# A nanobody against a haloacid dehalogenase-like hydrolase

## The starting interface

The starting design is a nanobody whose CDR3, CDR2 and framework all rest against the target, a haloacid dehalogenase-like hydrolase from Actinomycetospora.

Target sequence: MTTPPFPAVVFDLDGTLTVSGTTRPAPGVVALVEALHARGVDLAVATSASTAVARRVLDDLGVRGCFASVAGRGIDGRYDGKDAVVGEALLGLGVTEAAPGTPMLGDGPGDMAAAVARGLVPVGVGWGGASEEALRAAGAVVVLRRPDELWSLGAS

Starting nanobody: QVQLVESGGGSVQAGGSLRLSCAASGNISKLSAMGWFRQGPGKEREGVASITISDDIRYYTDSVKGRFTISQDNAKNTIYLQMNSLKPEDTAMYFCAGRTIPRLKSGLLVAEFYWGRGTQVTVSS

Predicted starting complex, target first:
Amino acid sequence: MTTPPFPAVVFDLDGTLTVSGTTRPAPGVVALVEALHARGVDLAVATSASTAVARRVLDDLGVRGCFASVAGRGIDGRYDGKDAVVGEALLGLGVTEAAPGTPMLGDGPGDMAAAVARGLVPVGVGWGGASEEALRAAGAVVVLRRPDELWSLGAS
Amino acid sequence: QVQLVESGGGSVQAGGSLRLSCAASGNISKLSAMGWFRQGPGKEREGVASITISDDIRYYTDSVKGRFTISQDNAKNTIYLQMNSLKPEDTAMYFCAGRTIPRLKSGLLVAEFYWGRGTQVTVSS
Repeated sequence: MTTPPFPAVVFDLDGTLTVSGTTRPAPGVVALVEALHARGVDLAVATSASTAVARRVLDDLGVRGCFASVAGRGIDGRYDGKDAVVGEALLGLGVTEAAPGTPMLGDGPGDMAAAVARGLVPVGVGWGGASEEALRAAGAVVVLRRPDELWSLGAS
Repeated sequence: QVQLVESGGGSVQAGGSLRLSCAASGNISKLSAMGWFRQGPGKEREGVASITISDDIRYYTDSVKGRFTISQDNAKNTIYLQMNSLKPEDTAMYFCAGRTIPRLKSGLLVAEFYWGRGTQVTVSS
């Protein structure tokens, strides 16, 4: 009986799962997502992109089926900020609050601020758009250089 | 429990200065970092600056570098944000936040965050 290495992981989309400004996968993220899913980790996306665009991007990356929750801008264009979208991502995972130790991975200071506000572990990604300094100014506990470094934060 | 109380907000004209203070009380030995976030009208909350308590490493978001300085007075358990050359886009509610020492709990890295109530900064043209 193997306990999942994380209770869940919440990802930003642009600049985290994809190369910033594109729909191409960031190096190593598909492998990470597939490995997390194979180990029973619940995965969510929280993005400022529309939910429909986010789902299409995840389909193009071949990982849509790994994600239990995809939260983005509503069909009417409504966007109440990254904090609110993270909340919707958590609801899509069946929880109102993140379990302790649930990381939020993102490349922007907004992702870090949303993680802090919602009690997730703010994990910056160094392969995206923002500097490590900006991520740490926004509360990042750690800034990963490569996706596979996430395993150092998880349960064995 | 940790309590964080901000002070020093107010109204100034563009080009002016303000100094914010955040006093921490309660079980503050658990804190490893403190910092400032802000939320402007119709905007998302953003990190402004943070400081590590034990080794005094200071981080700033790009839009405030060279204008804002974060500092600490460990004897008073207080951090400060000196805000110079203020611009109208700096108008926001400014929140103090504190983070506990990250630690492994059942093999998972955890950290807890505490928030102050905020103090309003308004910069007019």

All structures and outcomes here are computed predictions, judged at the interface, and none is measured. Numbering is sequential along each chain, without an antibody scheme.

CDR3 reaches from the target's terminal loops, around Phe6 and Ala155, to its Val116, Pro122 and Val141. CDR2 lies along the target helix carrying Glu133, Arg136 and Ala137, where framework Lys65 forms a salt bridge with Glu133. Each mutant is made from the running best, initially this design.

## CDR3 and the helix beneath CDR2

The first mutant combines p.Tyr59Trp, p.Leu108Asn and p.Phe113Leu. Binder Tyr59 packs on target Glu133, Arg136 and Ala137; binder Leu108 on target Phe6, Pro7, Gly154 and Ala155; and binder Phe113 on target Val116 and Pro122. Predicted binding is greatly weakened relative to the running best. No reliable pose emerges. Polar asparagine may suit the nonpolar terminal patch poorly, but its effect is not isolated.

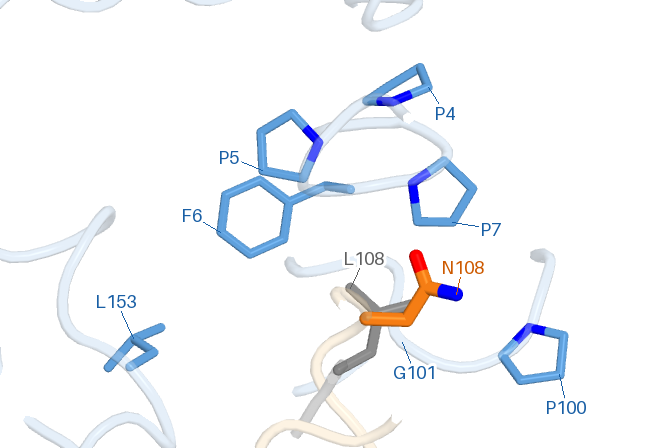
The p.Leu108Asn site near target Phe6 and Pro7, with the old side chain gray, the new one orange and target residues blue. In every panel, a dashed line is a polar contact in that particular model; a bond that most other predictions lack is treated as absent in the text.

The next carries p.Asp55Ser, p.Arg99Val and p.Ser106Arg. Binder Arg99 hydrogen-bonds to the backbone of target Ala140 and packs on Val141, whereas binder Asp55 has no steady contact and Ser106 only grazes target Ala155. These replacements make predicted binding much weaker. The complex cannot be placed with confidence, leaving the cause open.

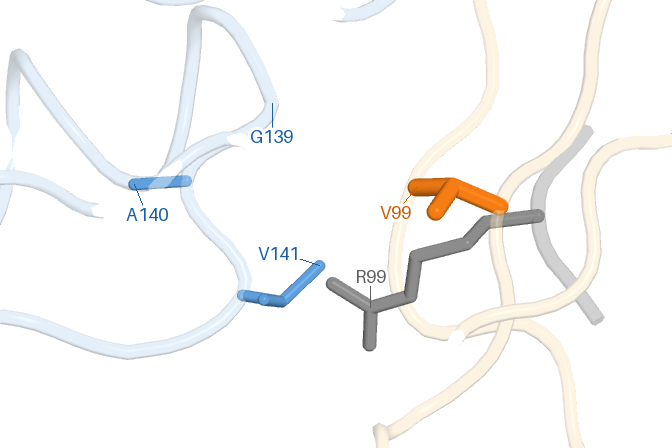
The p.Arg99Val site with target Gly139, Ala140 and Val141.

In p.Ser50Asp, p.Leu108Val and p.Phe113Leu, two packing residues shrink along with a change to binder Ser50, which hydrogen-bonds to the backbone of target Arg136. The predicted outcome against the running best is a large loss, again without a dependable pose. A backbone carbonyl would favor a donor over aspartate, and smaller side chains may leave gaps.

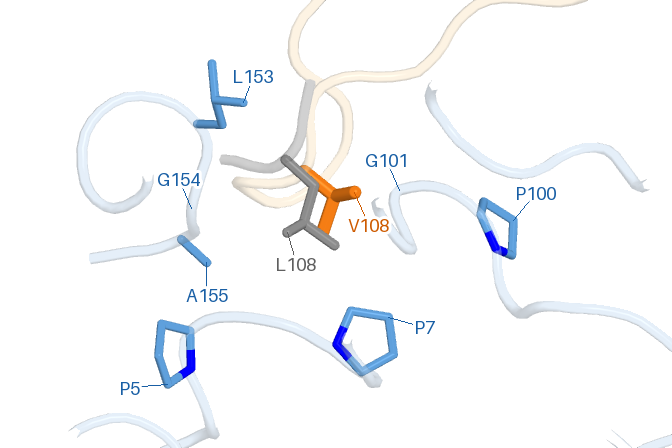
p.Leu108Val laid onto the earlier pose, near target Pro5, Pro7 and Ala155.

Another mutant joins p.Ser50Met, p.Tyr59Asn and p.Phe113Leu, altering both CDR2 contacts with the target helix and the ring on target Val116 and Pro122. Modelled binding is far weaker, and the pose is unresolved. Methionine cannot reproduce serine's hydrogen bond, although the recurring binder Leu113 is also a suspect.

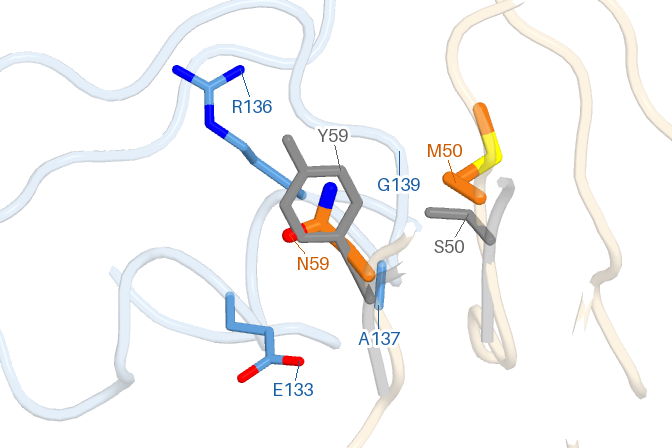
p.Tyr59Asn and p.Ser50Met beside target Glu133, Arg136 and Ala137.

The set p.Tyr59Phe, p.Leu108Ile and p.Phe113Glu revisits the side chains on the target's helix, terminal patch and Val116–Pro122 surface. It makes expected binding much weaker, with no trustworthy pose. The first two changes are conservative, so placing a charge against valine and proline is the likeliest cost.

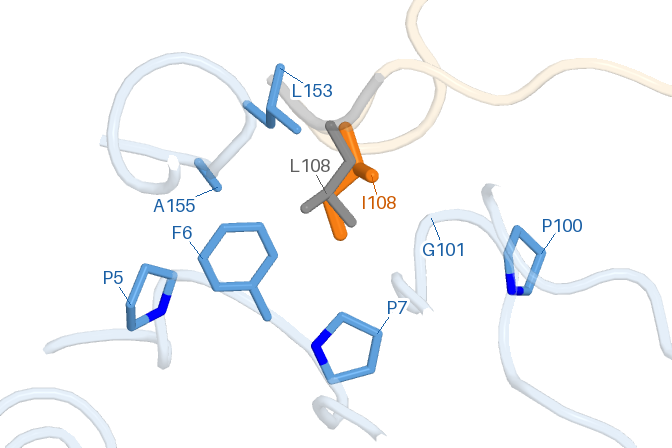
p.Leu108Ile laid onto the earlier pose, near target Phe6, Pro7 and Ala155.

## CDR3 between Ala140 and the target's termini

On its own, p.Arg99Met replaces the side chain that engages target Ala140 and Val141. The predicted outcome is a loss. Binder Met99 packs on target Gly139 instead, and the pose shifts. Binder Phe37 trades target Ala113 and Ala138 for Ala117, binder Glu44 leaves target Gly81 for a salt bridge with Arg118, and binder Glu46 meets target Asp83. Arginine's hydrogen bond probably helps position this version of the loop.

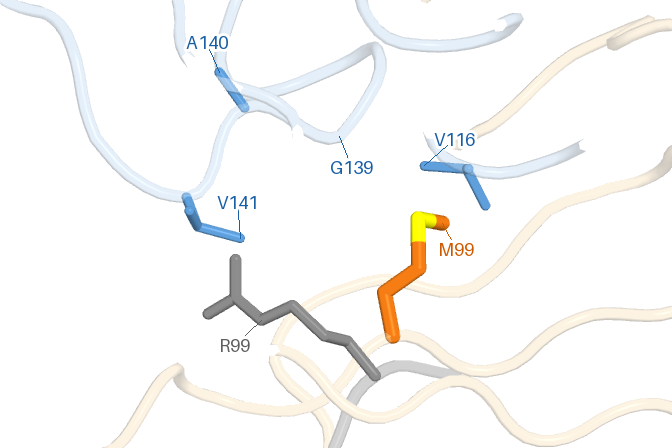
The p.Arg99Met site with target Gly139, Ala140 and Val141.

The combination p.Arg99Asp, p.Leu108Lys and p.Leu109Ile alters the Ala140 contact, the terminal packing and binder Leu109, which packs on target Leu153 and bonds to it backbone to backbone. Predicted binding is sharply weakened. No credible pose is found, perhaps because charges now face a carbonyl and a nonpolar patch.

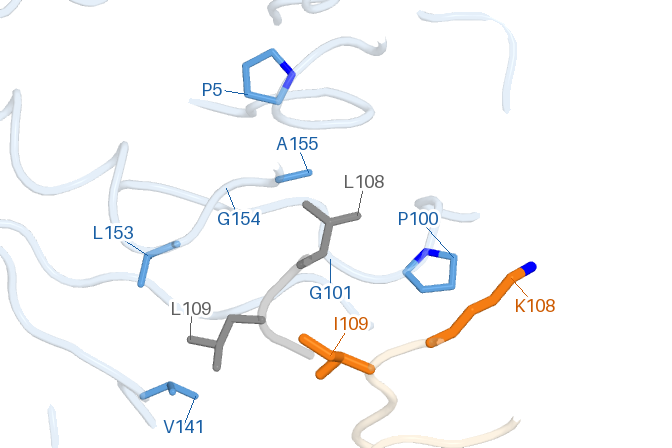
p.Leu108Lys and p.Leu109Ile laid onto the earlier pose, near target Pro5, Leu153 and Ala155.

The single replacement p.Leu108Tyr changes the residue resting on target Phe6, Pro7, Gly154 and Ala155. It makes predicted binding much stronger and is carried forward. Binder Tyr108 packs on target Pro5, Phe6, Pro7 and Ala155 and hydrogen-bonds to the backbone of Pro4, while binder Pro102 loses target Val141. A flat ring probably suits this proline-rich stretch, with the hydroxyl adding a polar anchor.

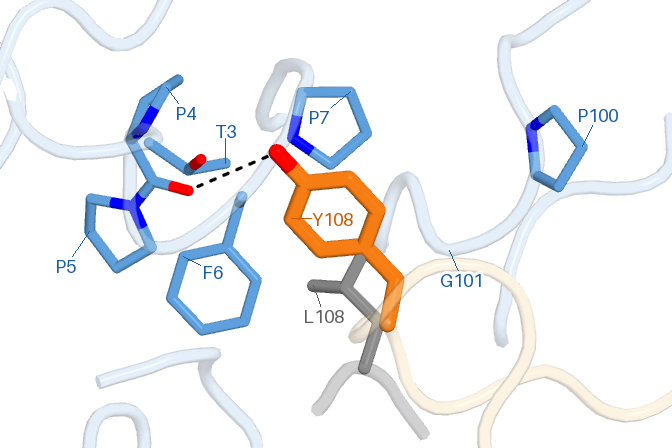
The p.Leu108Tyr site along target Thr3 to Pro7.

## The CDR3 flanks and CDR2

Next come p.Thr52Glu, p.Arg58Thr and p.Leu109Phe. Binder Thr52 has no steady contact, Arg58 brushes target Glu133, and Leu109 now only skims target Gly101, Val121 and Leu153. The predicted outcome is a gain, and all three are kept. Binder Glu52 grazes target Arg136, while Thr58 and Phe109 retain the same light contacts. Binder Ile101 gains target Val141 and Tyr108 gains target Thr3, though Phe37 loses target Ala113. Charge complementarity or a better-seated CDR3 could contribute, but no replacement can be credited alone.

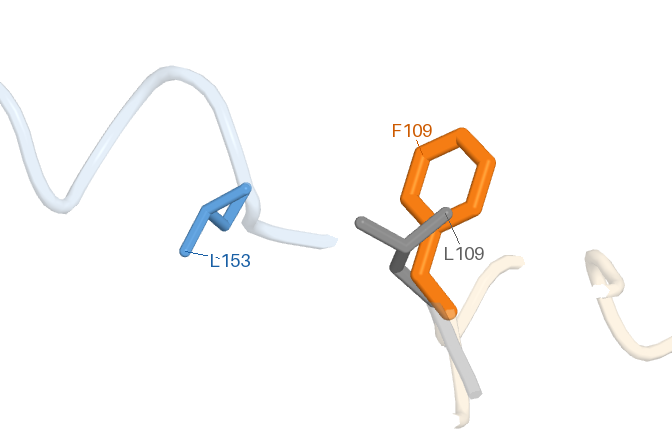
The p.Leu109Phe site beside target Leu153.

The following mutant carries p.Arg99Val, p.Arg103Tyr and p.Val110Ile. Binder Arg99 still holds target Ala140 and Val141, Arg103 has no steady partner, and Val110 packs on target Pro100. Modelled binding is greatly weakened relative to the running best. Val99 merely grazes Val141, Tyr103 finds no lasting contact and Ile110 stays on Pro100. Binder Ile101 loses Val141, while Phe113 gains it, Phe37 regains target Ala113 and Gly107 bonds to the backbone of target Ala155. These exchanges do not readily explain so large a drop.

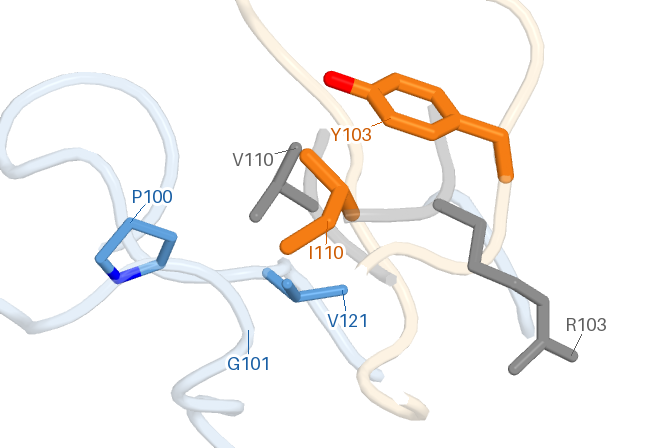
p.Val110Ile and p.Arg103Tyr, shown with target Pro100, Gly101 and Val121.

Then p.Tyr59Asn, p.Arg99Lys and p.Phe109Tyr alter the helix packing, the Ala140 bond and the light contact around target Leu153. They make predicted binding much weaker. Binder Asn59 keeps the same helix partners, Tyr109 packs on target Val121, Val141 and Leu153, and Phe113 reaches target Gly139. However, Lys99 only brushes target Gly139 to Val141, Ser50 loses its bond to target Arg136, and Ile101 leaves Val141. The lost hydrogen bonds may outweigh the added packing.

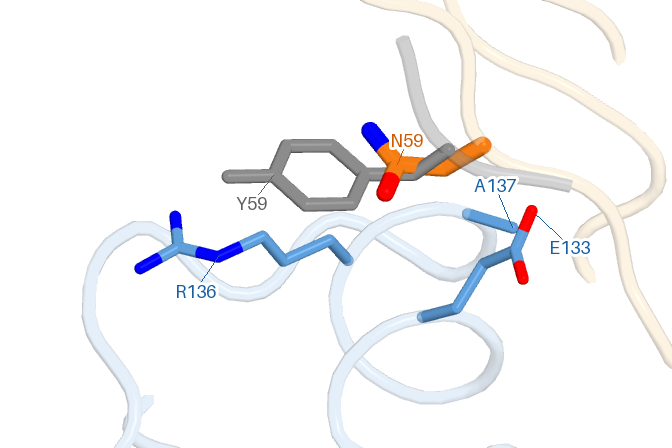
The p.Tyr59Asn site against target Glu133, Arg136 and Ala137.

## The CDR3 loop and the terminal patch

The set p.Lys105Ser, p.Tyr108Phe and p.Phe109Leu changes a lysine with no steady contact, the tyrosine bonded to target Pro4 and the ring near target Leu153. The expected outcome is a loss. Binder Ser105 remains unengaged. Phe108 keeps target Pro5, Phe6, Pro7 and Ala155 but lacks the Pro4 bond and the Thr3 and Gly101 contacts. Binder Leu109 and Gly107 recover their backbone bonds, Leu109 packs on Leu153 and Phe37 regains target Ala113, while Ile101 loses target Val141. The result is consistent with a useful tyrosine hydroxyl, without isolating it.

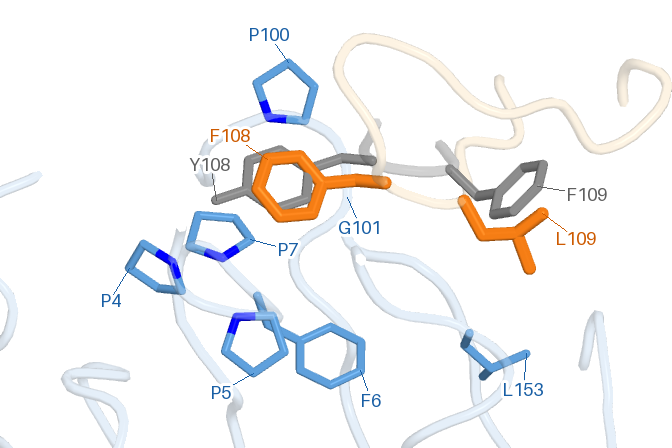
p.Tyr108Phe and p.Phe109Leu near target Pro4 to Pro7 and Leu153.

In p.Tyr59Trp, p.Tyr108Lys and p.Ala111Val, the tyrosines on the target's helix and terminal patch change together with an alanine grazing target Val121, Pro122 and Val141. Predicted binding is severely weakened, and no secure pose remains. Lysine lacks the ring that seems to suit the prolines, and the larger residues may crowd their sites.

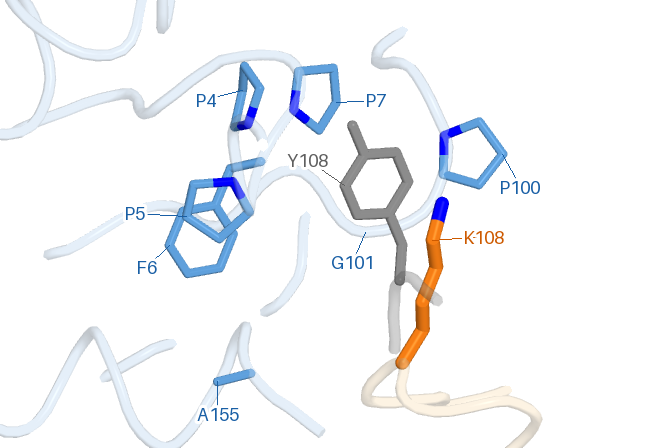
The p.Tyr108Lys site near target Pro4, Pro5, Phe6 and Pro7.

The replacements p.Arg99Thr, p.Phe109Asp and p.Val110Ile affect the contacts with target Ala140, Leu153 and Pro100, respectively. They make computed binding far weaker and leave the pose uncertain. Aspartate beside target Val121 and Leu153 is a plausible liability.

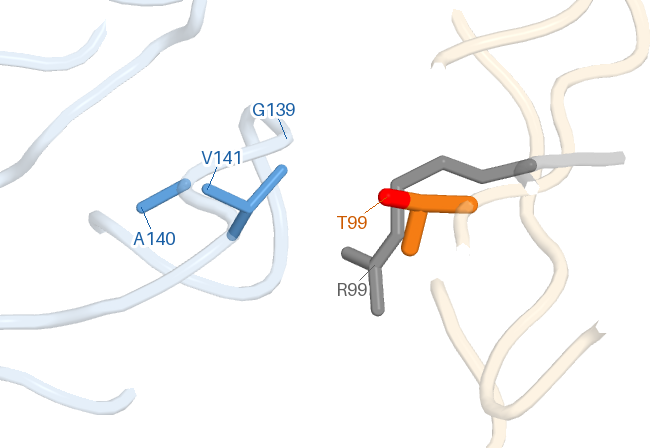
The p.Arg99Thr site with target Gly139, Ala140 and Val141.

Another mutant pairs p.Arg99Val, at the Ala140 contact, with p.Ser54Arg and p.Pro102Tyr, at positions lacking steady partners. The predicted outcome against the running best is a gain, and all three are retained. Binder Val99 only grazes target Val141, and neither Arg54 nor Tyr102 makes a lasting contact. Unchanged binder Arg103, however, now hydrogen-bonds to the backbones of target Ser152, Leu153 and Gly154. Removing the proline may let the loop bring Arg103 into reach, offsetting the lost Ala140 bond. That would fit the earlier Val99 mutants, both of which retain Pro102 and one of which lacks Arg103.

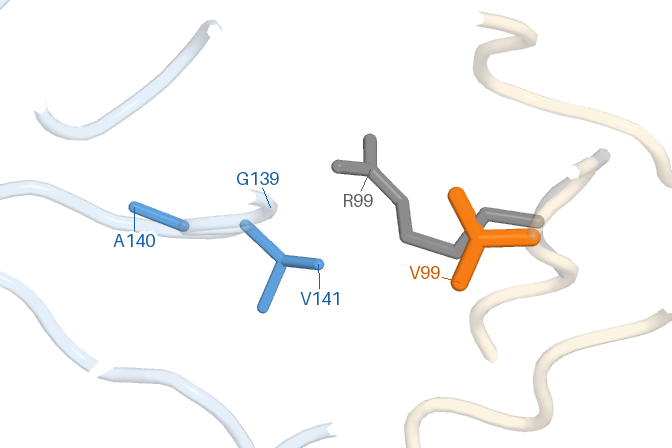
The p.Arg99Val site beside target Gly139, Ala140 and Val141.

## The resulting interface

This last mutant is the overall best, with a confidently modelled interface and much stronger predicted binding than the start. It carries p.Thr52Glu, p.Ser54Arg, p.Arg58Thr, p.Arg99Val, p.Pro102Tyr, p.Leu108Tyr and p.Leu109Phe.

Final nanobody: QVQLVESGGGSVQAGGSLRLSCAASGNISKLSAMGWFRQGPGKEREGVASIEIRDDITYYTDSVKGRFTISQDNAKNTIYLQMNSLKPEDTAMYFCAGVTIYRLKSGYFVAEFYWGRGTQVTVSS

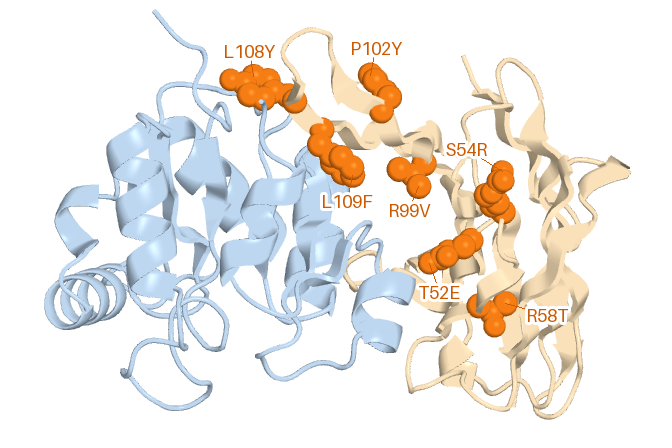
The whole final complex, with the target pale blue, the binder pale orange and side chains that differ from the start as orange spheres.

Above all, the predictions favor tyrosine at binder position 108, with its ring along the target's proline-rich N-terminus and a hydrogen bond to Pro4. They favor nonpolar side chains nearby: binder Phe109 on target Val121, Val142 and Leu153, Val110 on Pro100, Ile101 and Ala111 on Val141, and Phe113 and Trp115 on Val116. CDR3 also appears to benefit from an arginine bonded to target backbone, either at position 99 reaching Ala140 or at 103 reaching Ser152 to Gly154. Along the target helix, the best design keeps the small donor Ser50, the aromatic Tyr59, the Tyr60 backbone bond and the Lys65 salt bridge.

The predictions disfavor charges at binder positions 108, 109 and 113, smaller residues at 108 and 113, changes to Ser50 or Tyr59, and removal of Arg99 without a compensating anchor. Apart from p.Arg99Met, these cautions rest on combined replacements and are correspondingly tentative.